# Reading a minibinder's interface with a rhodanese-like protein

The target is thiosulfate sulfurtransferase/rhodanese-like domain-containing protein 1 from *Smittium mucronatum*, possibly a single domain of it.

Target sequence: MGSKTDVVTFEETQKILASNPKSVLVDVRSSVDYAKGHIPSAINLPFTEFEQAIQLPKQEFIDKYGFEYDAIEDIDIESAGLNDSPKVILHCGGGTKCRRAATIAEQYGRSGSTLVYKGGYRDYAKNHM

Starting binder, 86 residues: SMKFTLKNGTEVEVTVKEDRVEARIVTADGREYLVYIPMENVYYSGDGDEVDFDIDSQLKDAGFSNLTLDEIWIAIEKALLAKARQ

In silico complex, binder last:
């Protein structure tokens, strides 16, 4: 078994987002599907551009996507020491693409900050909307 | 059906039926796994060009690496998209 990816429920997602305002929910579905309906708090970073996006210089990534997604070695220790480090929770439509995106993120040094909401938009729309 | 040989010698045969997709996975050392995905759990994008579905839960005890799981996933994706174009 390779690196483990931490999986969270929608309820756990809500608690994580509430506990640290720097934590973000990221929808890796296509921009077309995101525009048709998305979890209100979610930012869109389509899976098809995920690997390219995560390799951008930090400021370019922030300018384009609106959030910080730092590798562990880039995290400001003082900011991270305020109880919790910020988390990036990836979700898709209810399949595997969010875990695939998390695997990419781990290859680029984000394993300590990345979680996956596997139920995704379909679980949200069915059970939490 | 469509057949695929993965990098590690694992064989995957994918059969797309009207109500489900099935994948039979046979490792080089002879272990066999069956993945069964009802079509209501196959999620096509709004324009139909992408598909997503879960295999991780059905294969959690098989011991496959994430790379092998991704190869299995891609085999199933190819079969689903090929069927959709017919």
């Amino acid at each position: 078994m390779g690196s483990k990816t931490d999986v969270v429920t929608f309820e756990e997602t809500q608690k994580i987002l509430a506990s640290n305002p720097k934590s973000v929910l990221v929808d890796v579905r296509s921009s077309v599907d995101y525009a048709k309906g998305h979890i209100p708090s979610a930012i869109n970073l389509p899976f098809t551009e995920f690997e390219q996006a995560i390799q951008l210089p930090k400021q370019e990534f922030i300018d384009k996507y609106g959030f910080e997604y730092d590798a562990i070695e880039d995290i400001d220790i003082e900011s991270a020491g305020l109880n919790d480090s910020p988390k990036v929770i990836l979700h898709c439509g209810g399949g595997t693409k969010c875990r695939r995106a998390a695997t990419i993120a781990e290859q680029y040094g984000r394993s300590g900050s990345t979680l996956v909401y596997k139920g995704g938009y379909r679980d949200y729309a069915k059970n939490h909307m | 059906s469509m057949k695929f040989t993965l990098k590690n010698g694992t064989e995957v045969e994918v059969t797309v039926k009207e109500d489900r997709v099935e994948a039979r996975i046979v490792t080089a050392d002879g272990r066999e796994y069956l993945v069964y995905i009802p079509m209501e759990n196959v999620y096509y994008s709004g324009d139909g060009d992408e598909v997503d579905f879960d295999i991780d839960s059905q294969l959690k005890d098989a011991g496959f690496s994430n790379l092998t799981l991704d190869e299995i996933w891609i085999a199933i994706e190819k079969a689903l998209l090929a069927k959709a174009r017919q």

The site centres on the target's glycine-rich loop, C92 to G95, and the helix that follows from T96. Positively charged K97, R99, R100, K118 and R122 surround it. The binder lays a strand containing D52 and F53 against this junction, flanked by Y43 and a helix carrying N66, D70 and W73.

Every structure and binding effect here is computed, not measured. Each mutant is compared with the reference, the best design so far, which is initially the starting binder.

## Mutant 1

Let's talk about D52→L with D54→E. The pair is predicted to hurt binding severely, and no reliable complex emerges. In the reference, binder D52 hydrogen-bonds to the backbone of target T96 and K97, while D54 pairs with target K118. Glutamate keeps its charge, but leucine's side chain cannot hydrogen-bond, making position 52 the likelier cause.

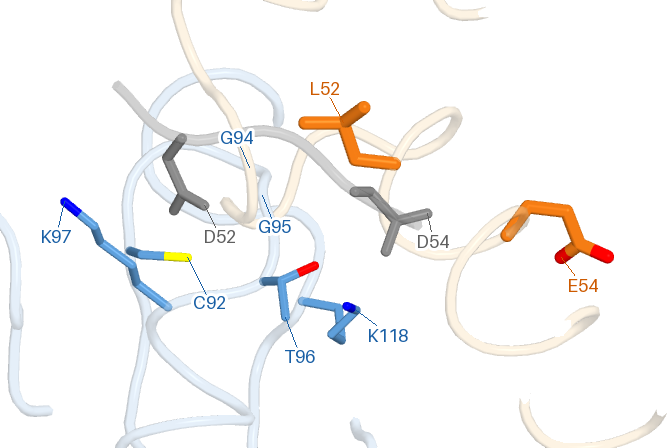
D52→L and D54→E laid onto the reference pose, with old side chains gray, new ones orange and target residues, including T96, K97 and K118, blue. In every panel, a dashed line is a polar contact in that particular model; some don't hold up in repeat predictions, and the text doesn't count them.

## Mutant 2

Grafting Y43→K and F53→K onto the reference greatly loosens its predicted grip, leaving its placement uncertain. Binder Y43 normally rests against target G94 and R122, and the backbone of F53 bonds to target T96. Replacing both rings with positive charges plausibly costs packing and repels an already positive site.

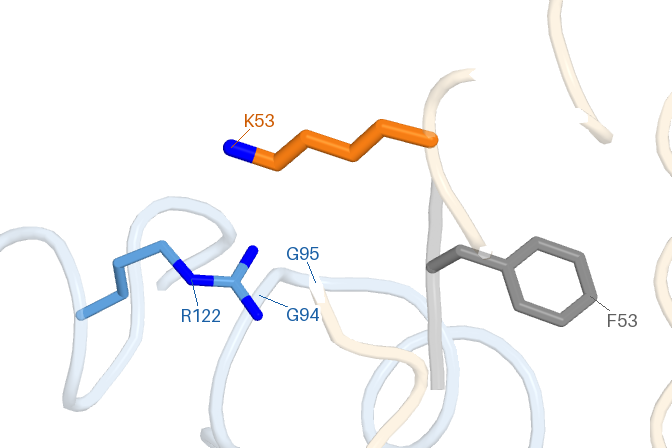
F53→K, shown with target G94, G95 and R122.

## Mutant 3

With F53→Y and D54→G, the binder is expected to bind far less tightly. It has no dependable docked position. Glycine removes the side chain that meets target G95 and K118, and may loosen the backbone beside F53's bonds to target T96. Tyrosine's extra hydroxyl could also be responsible.

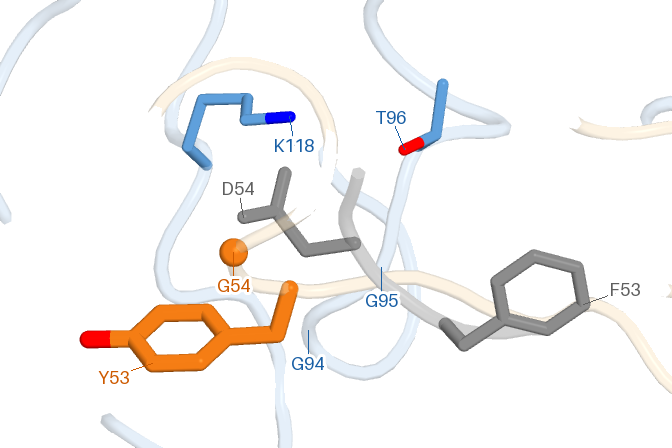
F53→Y and D54→G on the reference pose, with target G95, T96 and K118.

## Mutant 4

Binding is evaluated for S45→A with V51→S, which hurts it badly in the prediction. Binder S45 only grazes target D33, and V51 bonds to target K97 through its backbone, which serine retains. These contacts do not explain why the mutant lacks a clear placement, though valine may help keep the strand in shape.

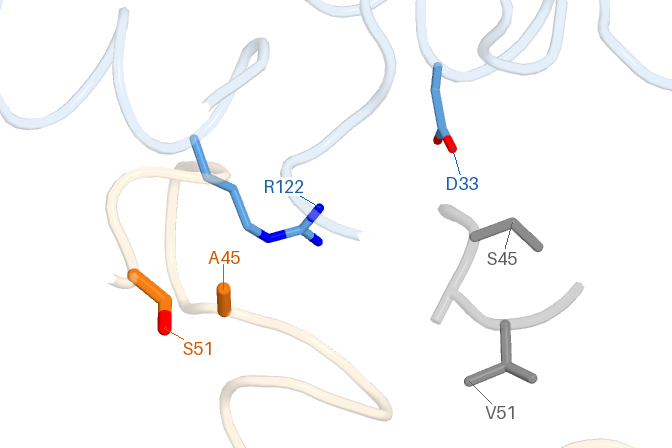
S45→A and V51→S on the reference pose, with target D33 and R122.

## Mutant 5

Next under evaluation are D54→L and D56→Q, and the result is a much looser predicted binder with no trustworthy bound structure. In the reference, both aspartates form salt bridges with target K118, and D56 also reaches target R99. Neutralizing them together may remove attraction without supplying anything in return.

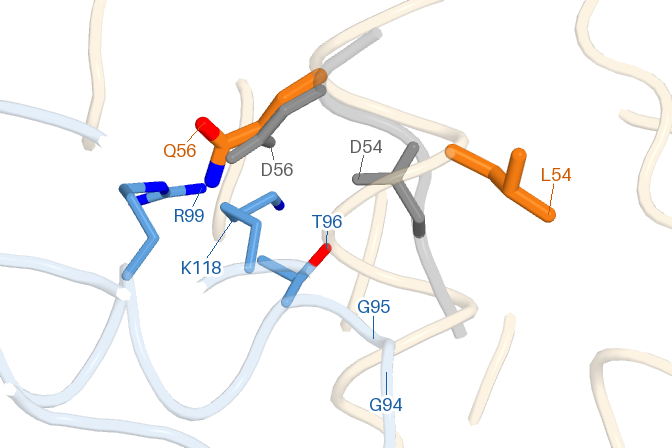
D54→L and D56→Q on the reference pose, with target G95, R99 and K118.

## Mutant 6

E50→N with I74→S appears detrimental to predicted binding. Binder E50 lies against target T48 and forms a salt bridge with K97, whereas the shorter, neutral asparagine only brushes that lysine. Position 74 skims target R100 either way, and binder N66 loses its packing against target R99. The missing salt bridge is a reasonable suspect.

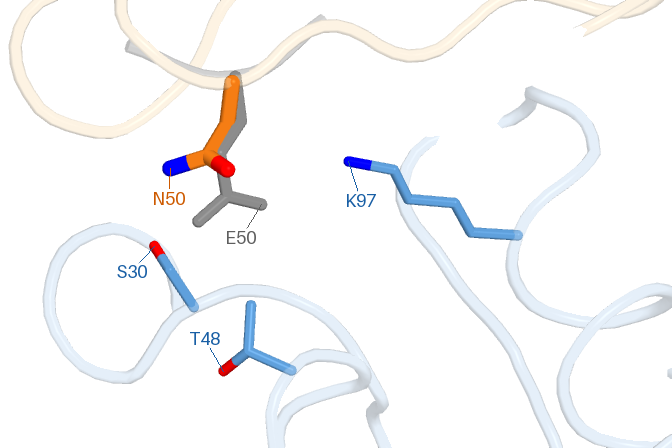
E50→N, shown with target S30, T48 and K97.

## Mutant 7

Consider D52→N with I55→K. Together they sharply hurt modelled binding, and no convincing complex forms. Asparagine resembles D52 in shape but lacks its negative charge, which generally suits the backbone amides at the start of a helix. Binder I55 bonds to target T96 through its backbone, so lysine there may also bring unwelcome positive charge close to the site.

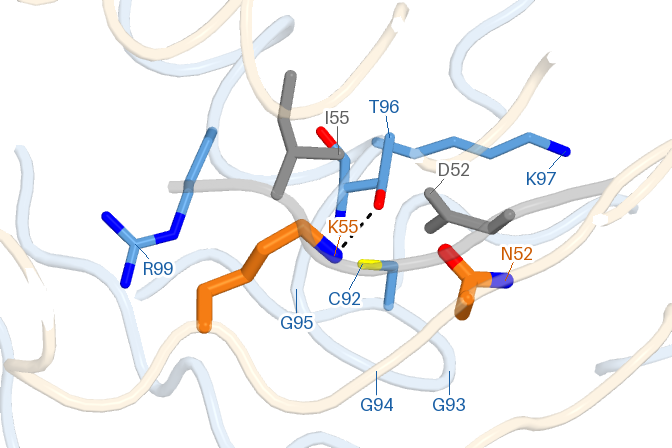
D52→N and I55→K, shown with target C92 to K97 and R99.

## Mutant 8

Adding E50→N and N66→D to the reference loosens its computed grip drastically, leaving the docking unresolved. The changes remove the charge facing target K97 and alter the residue lying against target R99. Mutant 6 shares E50→N and suffers less, which hints that N66→D adds a cost, although no mutant isolates it.

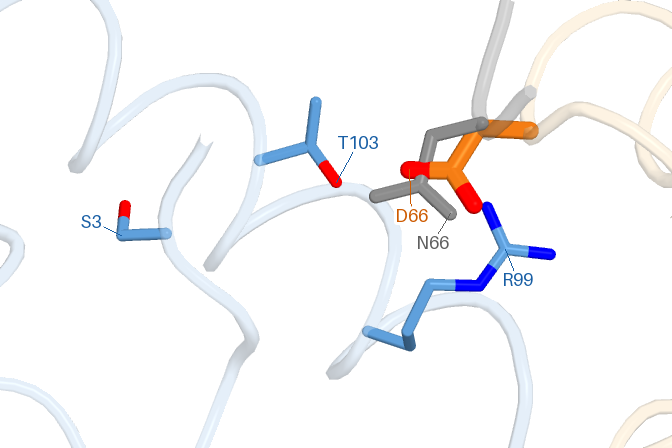
N66→D, shown with target S3, R99 and T103.

## Mutant 9

With Y43→W and V51→I, binding is expected to be much weaker. Both side chains grow: one lies against target G94 and R122, and the other sits where the binder's backbone meets target K97. Crowding is possible, but the mutant's placement is too uncertain to show it.

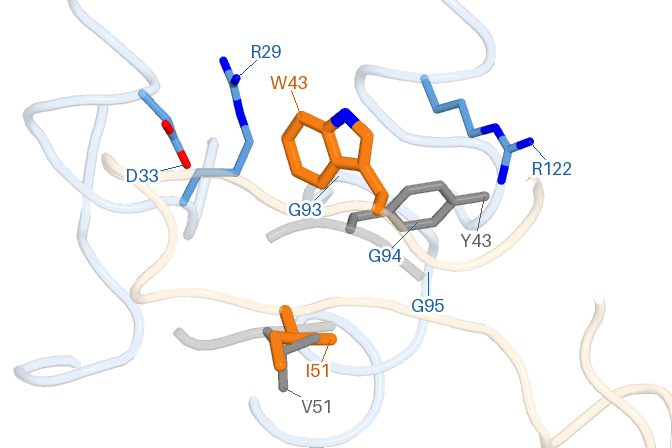
Y43→W and V51→I, shown with target D33, G94 and R122.

## Mutant 10

Evaluating L34→T with S65→D shows that the pair helps predicted binding. Neither strand position 34 nor loop position 65 touches the target steadily, before or after, so contacts do not explain the gain. Extra negative charge might suit the positive site from a distance. Both changes are carried into the new reference.

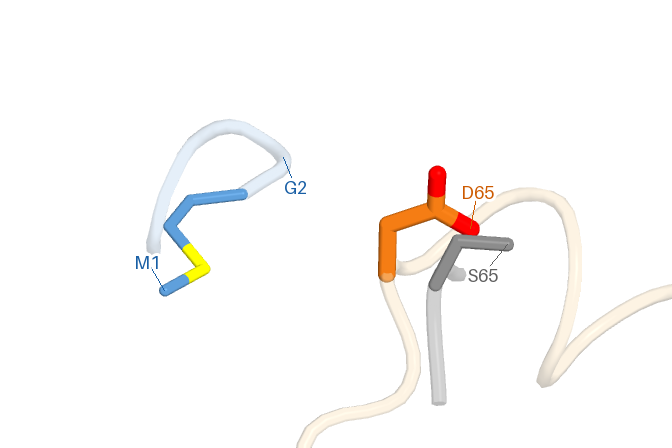
S65→D, shown with target M1 and G2.

## Mutant 11

Now Y43→Q and L69→V are evaluated, giving a far looser predicted binder with no settled position. In the reference, Y43 leans on target R122, while helix residue L69 hardly reaches target R99. Glutamine lacks the broad aromatic face that suits an arginine, though the smaller valine could also disturb the binder's own packing.

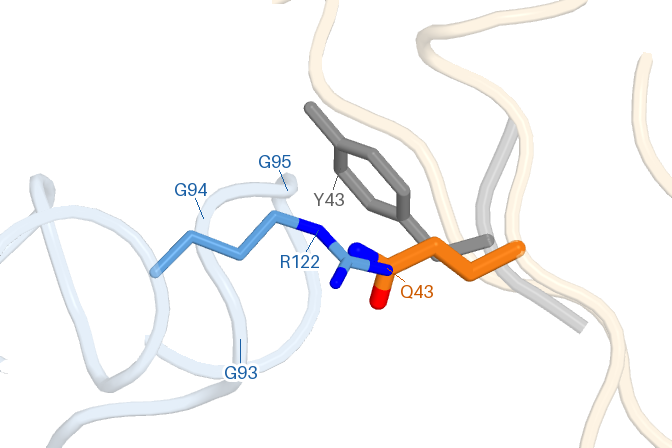
Y43→Q on the reference pose, with target G93 to G95 and R122.

## Mutant 12

F53→Y with L67→I appears highly detrimental to computed binding, and yields no reliable complex. Binder L67 only skims target T103 and Q107, while F53 holds target T96 through backbone hydrogen bonds. Tyrosine could make those too, but its recurrence from mutant 3 suggests that the hydroxyl upsets how the strand sits.

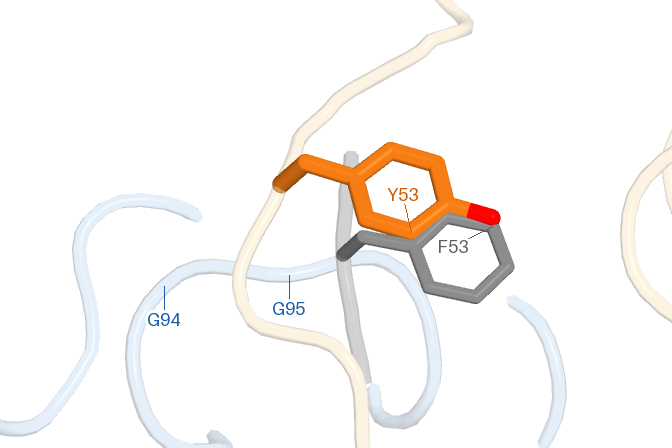
F53→Y on the reference pose, with target G94 and G95.

## Mutant 13

Let's look at D54→H with D70→S. The pair is predicted to help binding, and both changes join the reference. Binder position 54 gives up target G95 and the K118 salt bridge. Histidine instead nestles against target G94 and R122, hydrogen-bonding to the glycine's backbone and to the arginine. Position 70 loses its salt bridge with target R99, and serine just brushes R100 and T103.

The neighbours adjust too. Binder D52 trades packing against target G95 for hydrogen bonds to the backbone of G93 and G94, and binder F53 settles against target T96. Binder I55 loses its bond to T96, and D56 its salt bridge with R99. A closer fit around the loop seems to outweigh the lost charge pairs, though neither change can be credited alone.

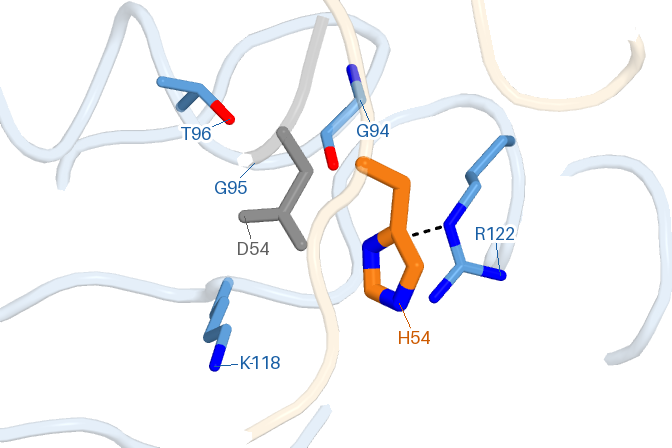
D54→H, shown with target G94, G95, K118 and R122.

## Mutant 14

Grafting L67→I and I74→Y onto the reference improves its predicted grip, and both helix changes are kept. Position 67 eases from packing against target T103 to light contact with T103 and Q107. Tyrosine 74 lies against target R100, as isoleucine does before it, perhaps offering the arginine a better surface. Because L67→I is tolerated here, F53→Y looks more responsible for mutant 12, although the backgrounds differ.

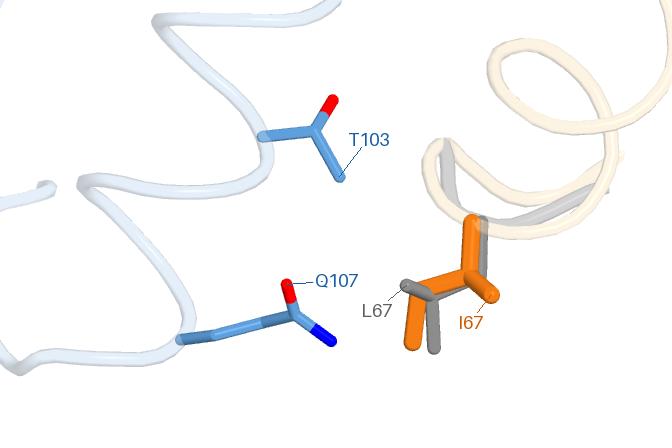
L67→I, shown with target T103 and Q107.

## Mutant 15

With E50→D and D52→S, the binder is expected to hold on far less tightly, and its position is unresolved. Reference D52 now hydrogen-bonds to the backbone of target G93, G94, T96 and K97, a network serine probably cannot span. Shortening E50 may also pull its charge away from target K97.

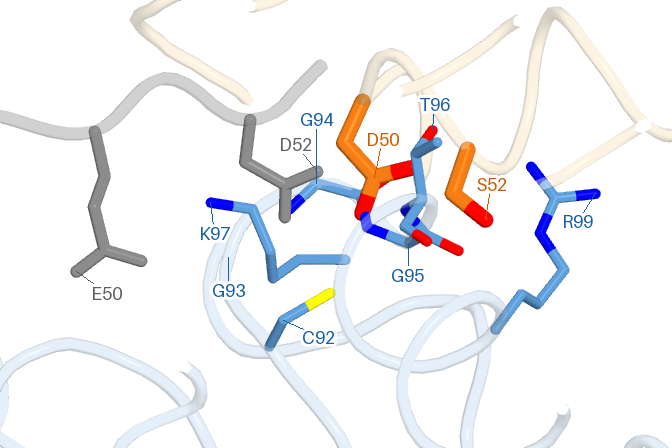
E50→D and D52→S on the reference pose, with target C92 to K97 and R99.

## Mutant 16

Binding is computed for S45→N with V51→L, which harms it greatly and leaves no credible docking. Reference S45 just grazes target S30 and D33, and V51 scarcely meets target K97, so contacts explain little. Mutant 4 suffers at the same positions, suggesting that one or both help shape the segment leading to D52.

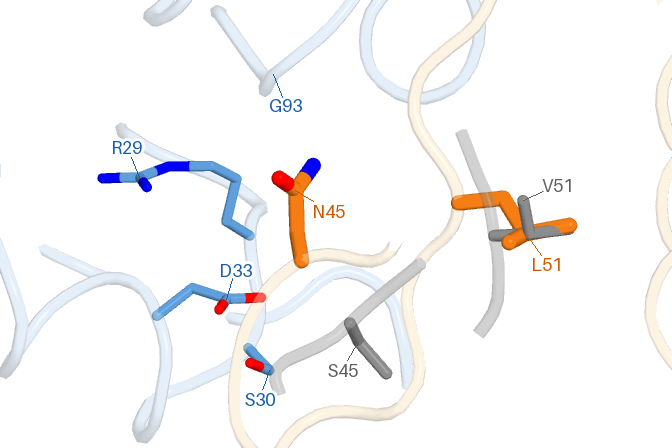
S45→N and V51→L on the reference pose, with target R29, S30, D33 and G93.

## Mutant 17

Here E50→L and D52→Y are under evaluation, and the modelled binder is far looser than the reference. It docks differently, and neither new residue keeps steady contact with the target. Leucine cannot form the salt bridge with target K97, and tyrosine is probably too bulky for the loop that cradles aspartate.

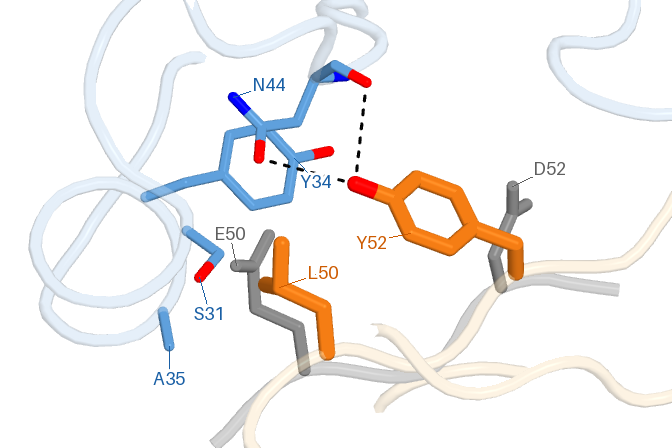
E50→L and D52→Y, with the reference laid onto the new pose beside target S31, Y34, A35 and N44.

## Mutant 18

Y43→L with D52→N appears strongly detrimental to predicted binding, with no dependable complex. Leucine removes the ring lying against target G94 and R122, while asparagine removes the charge held by the target's loop backbone. Both echo earlier losses, and either could contribute.

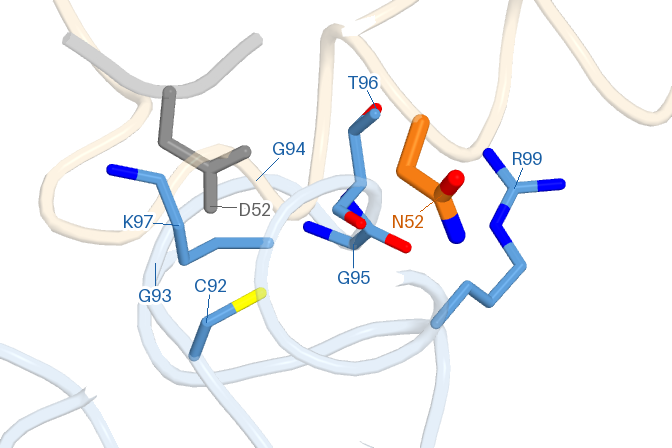
D52→N on the reference pose, with target C92 to K97 and R99.

## The resulting design

The best design overall is mutant 14, carrying L34→T, D54→H, S65→D, L67→I, D70→S and I74→Y. Its predicted binding is far better than the starting binder's, and its interface is modelled with confidence.

Final sequence: SMKFTLKNGTEVEVTVKEDRVEARIVTADGREYTVYIPMENVYYSGDGDEVDFHIDSQLKDAGFDNITLSEIWYAIEKALLAKARQ

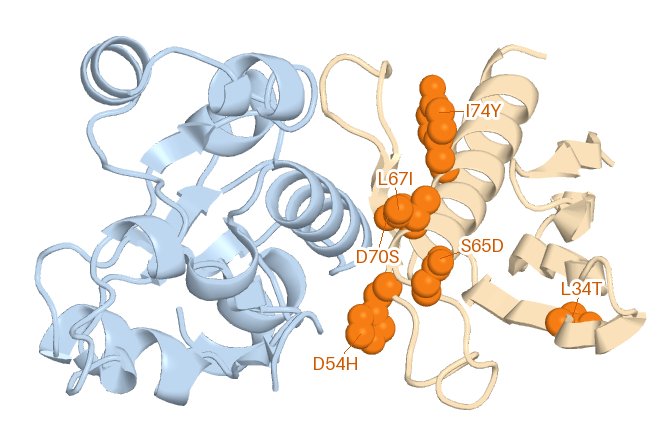
The final complex, with the target pale blue, the binder pale orange and side chains that differ from the start as orange spheres.

## What this target wants

The predictions favor a small, negative aspartate at binder position 52, bonded to the target's backbone where the glycine-rich loop enters the helix. Beside it, they favor phenylalanine at 53 against target T96, tyrosine at 43 and histidine at 54 against target G94 and R122, and a long acidic side chain at 50 reaching target K97.

Along the binder's helix, the favored design sets aromatic W73 and Y74 against target R100, and acidic E77 against target K97 and R100. Small polar residues complete this surface: N66 hydrogen-bonds to target T5 and E106, and S70 to target T103.

Since every change comes paired, individual preferences remain inferences. Still, the predictions argue against replacing binder Y43, E50, D52 or F53, or altering S45 and V51 together. They do allow the salt bridges with target R99 and K118 to be traded away when the binder gains a closer fit to the glycine-rich loop.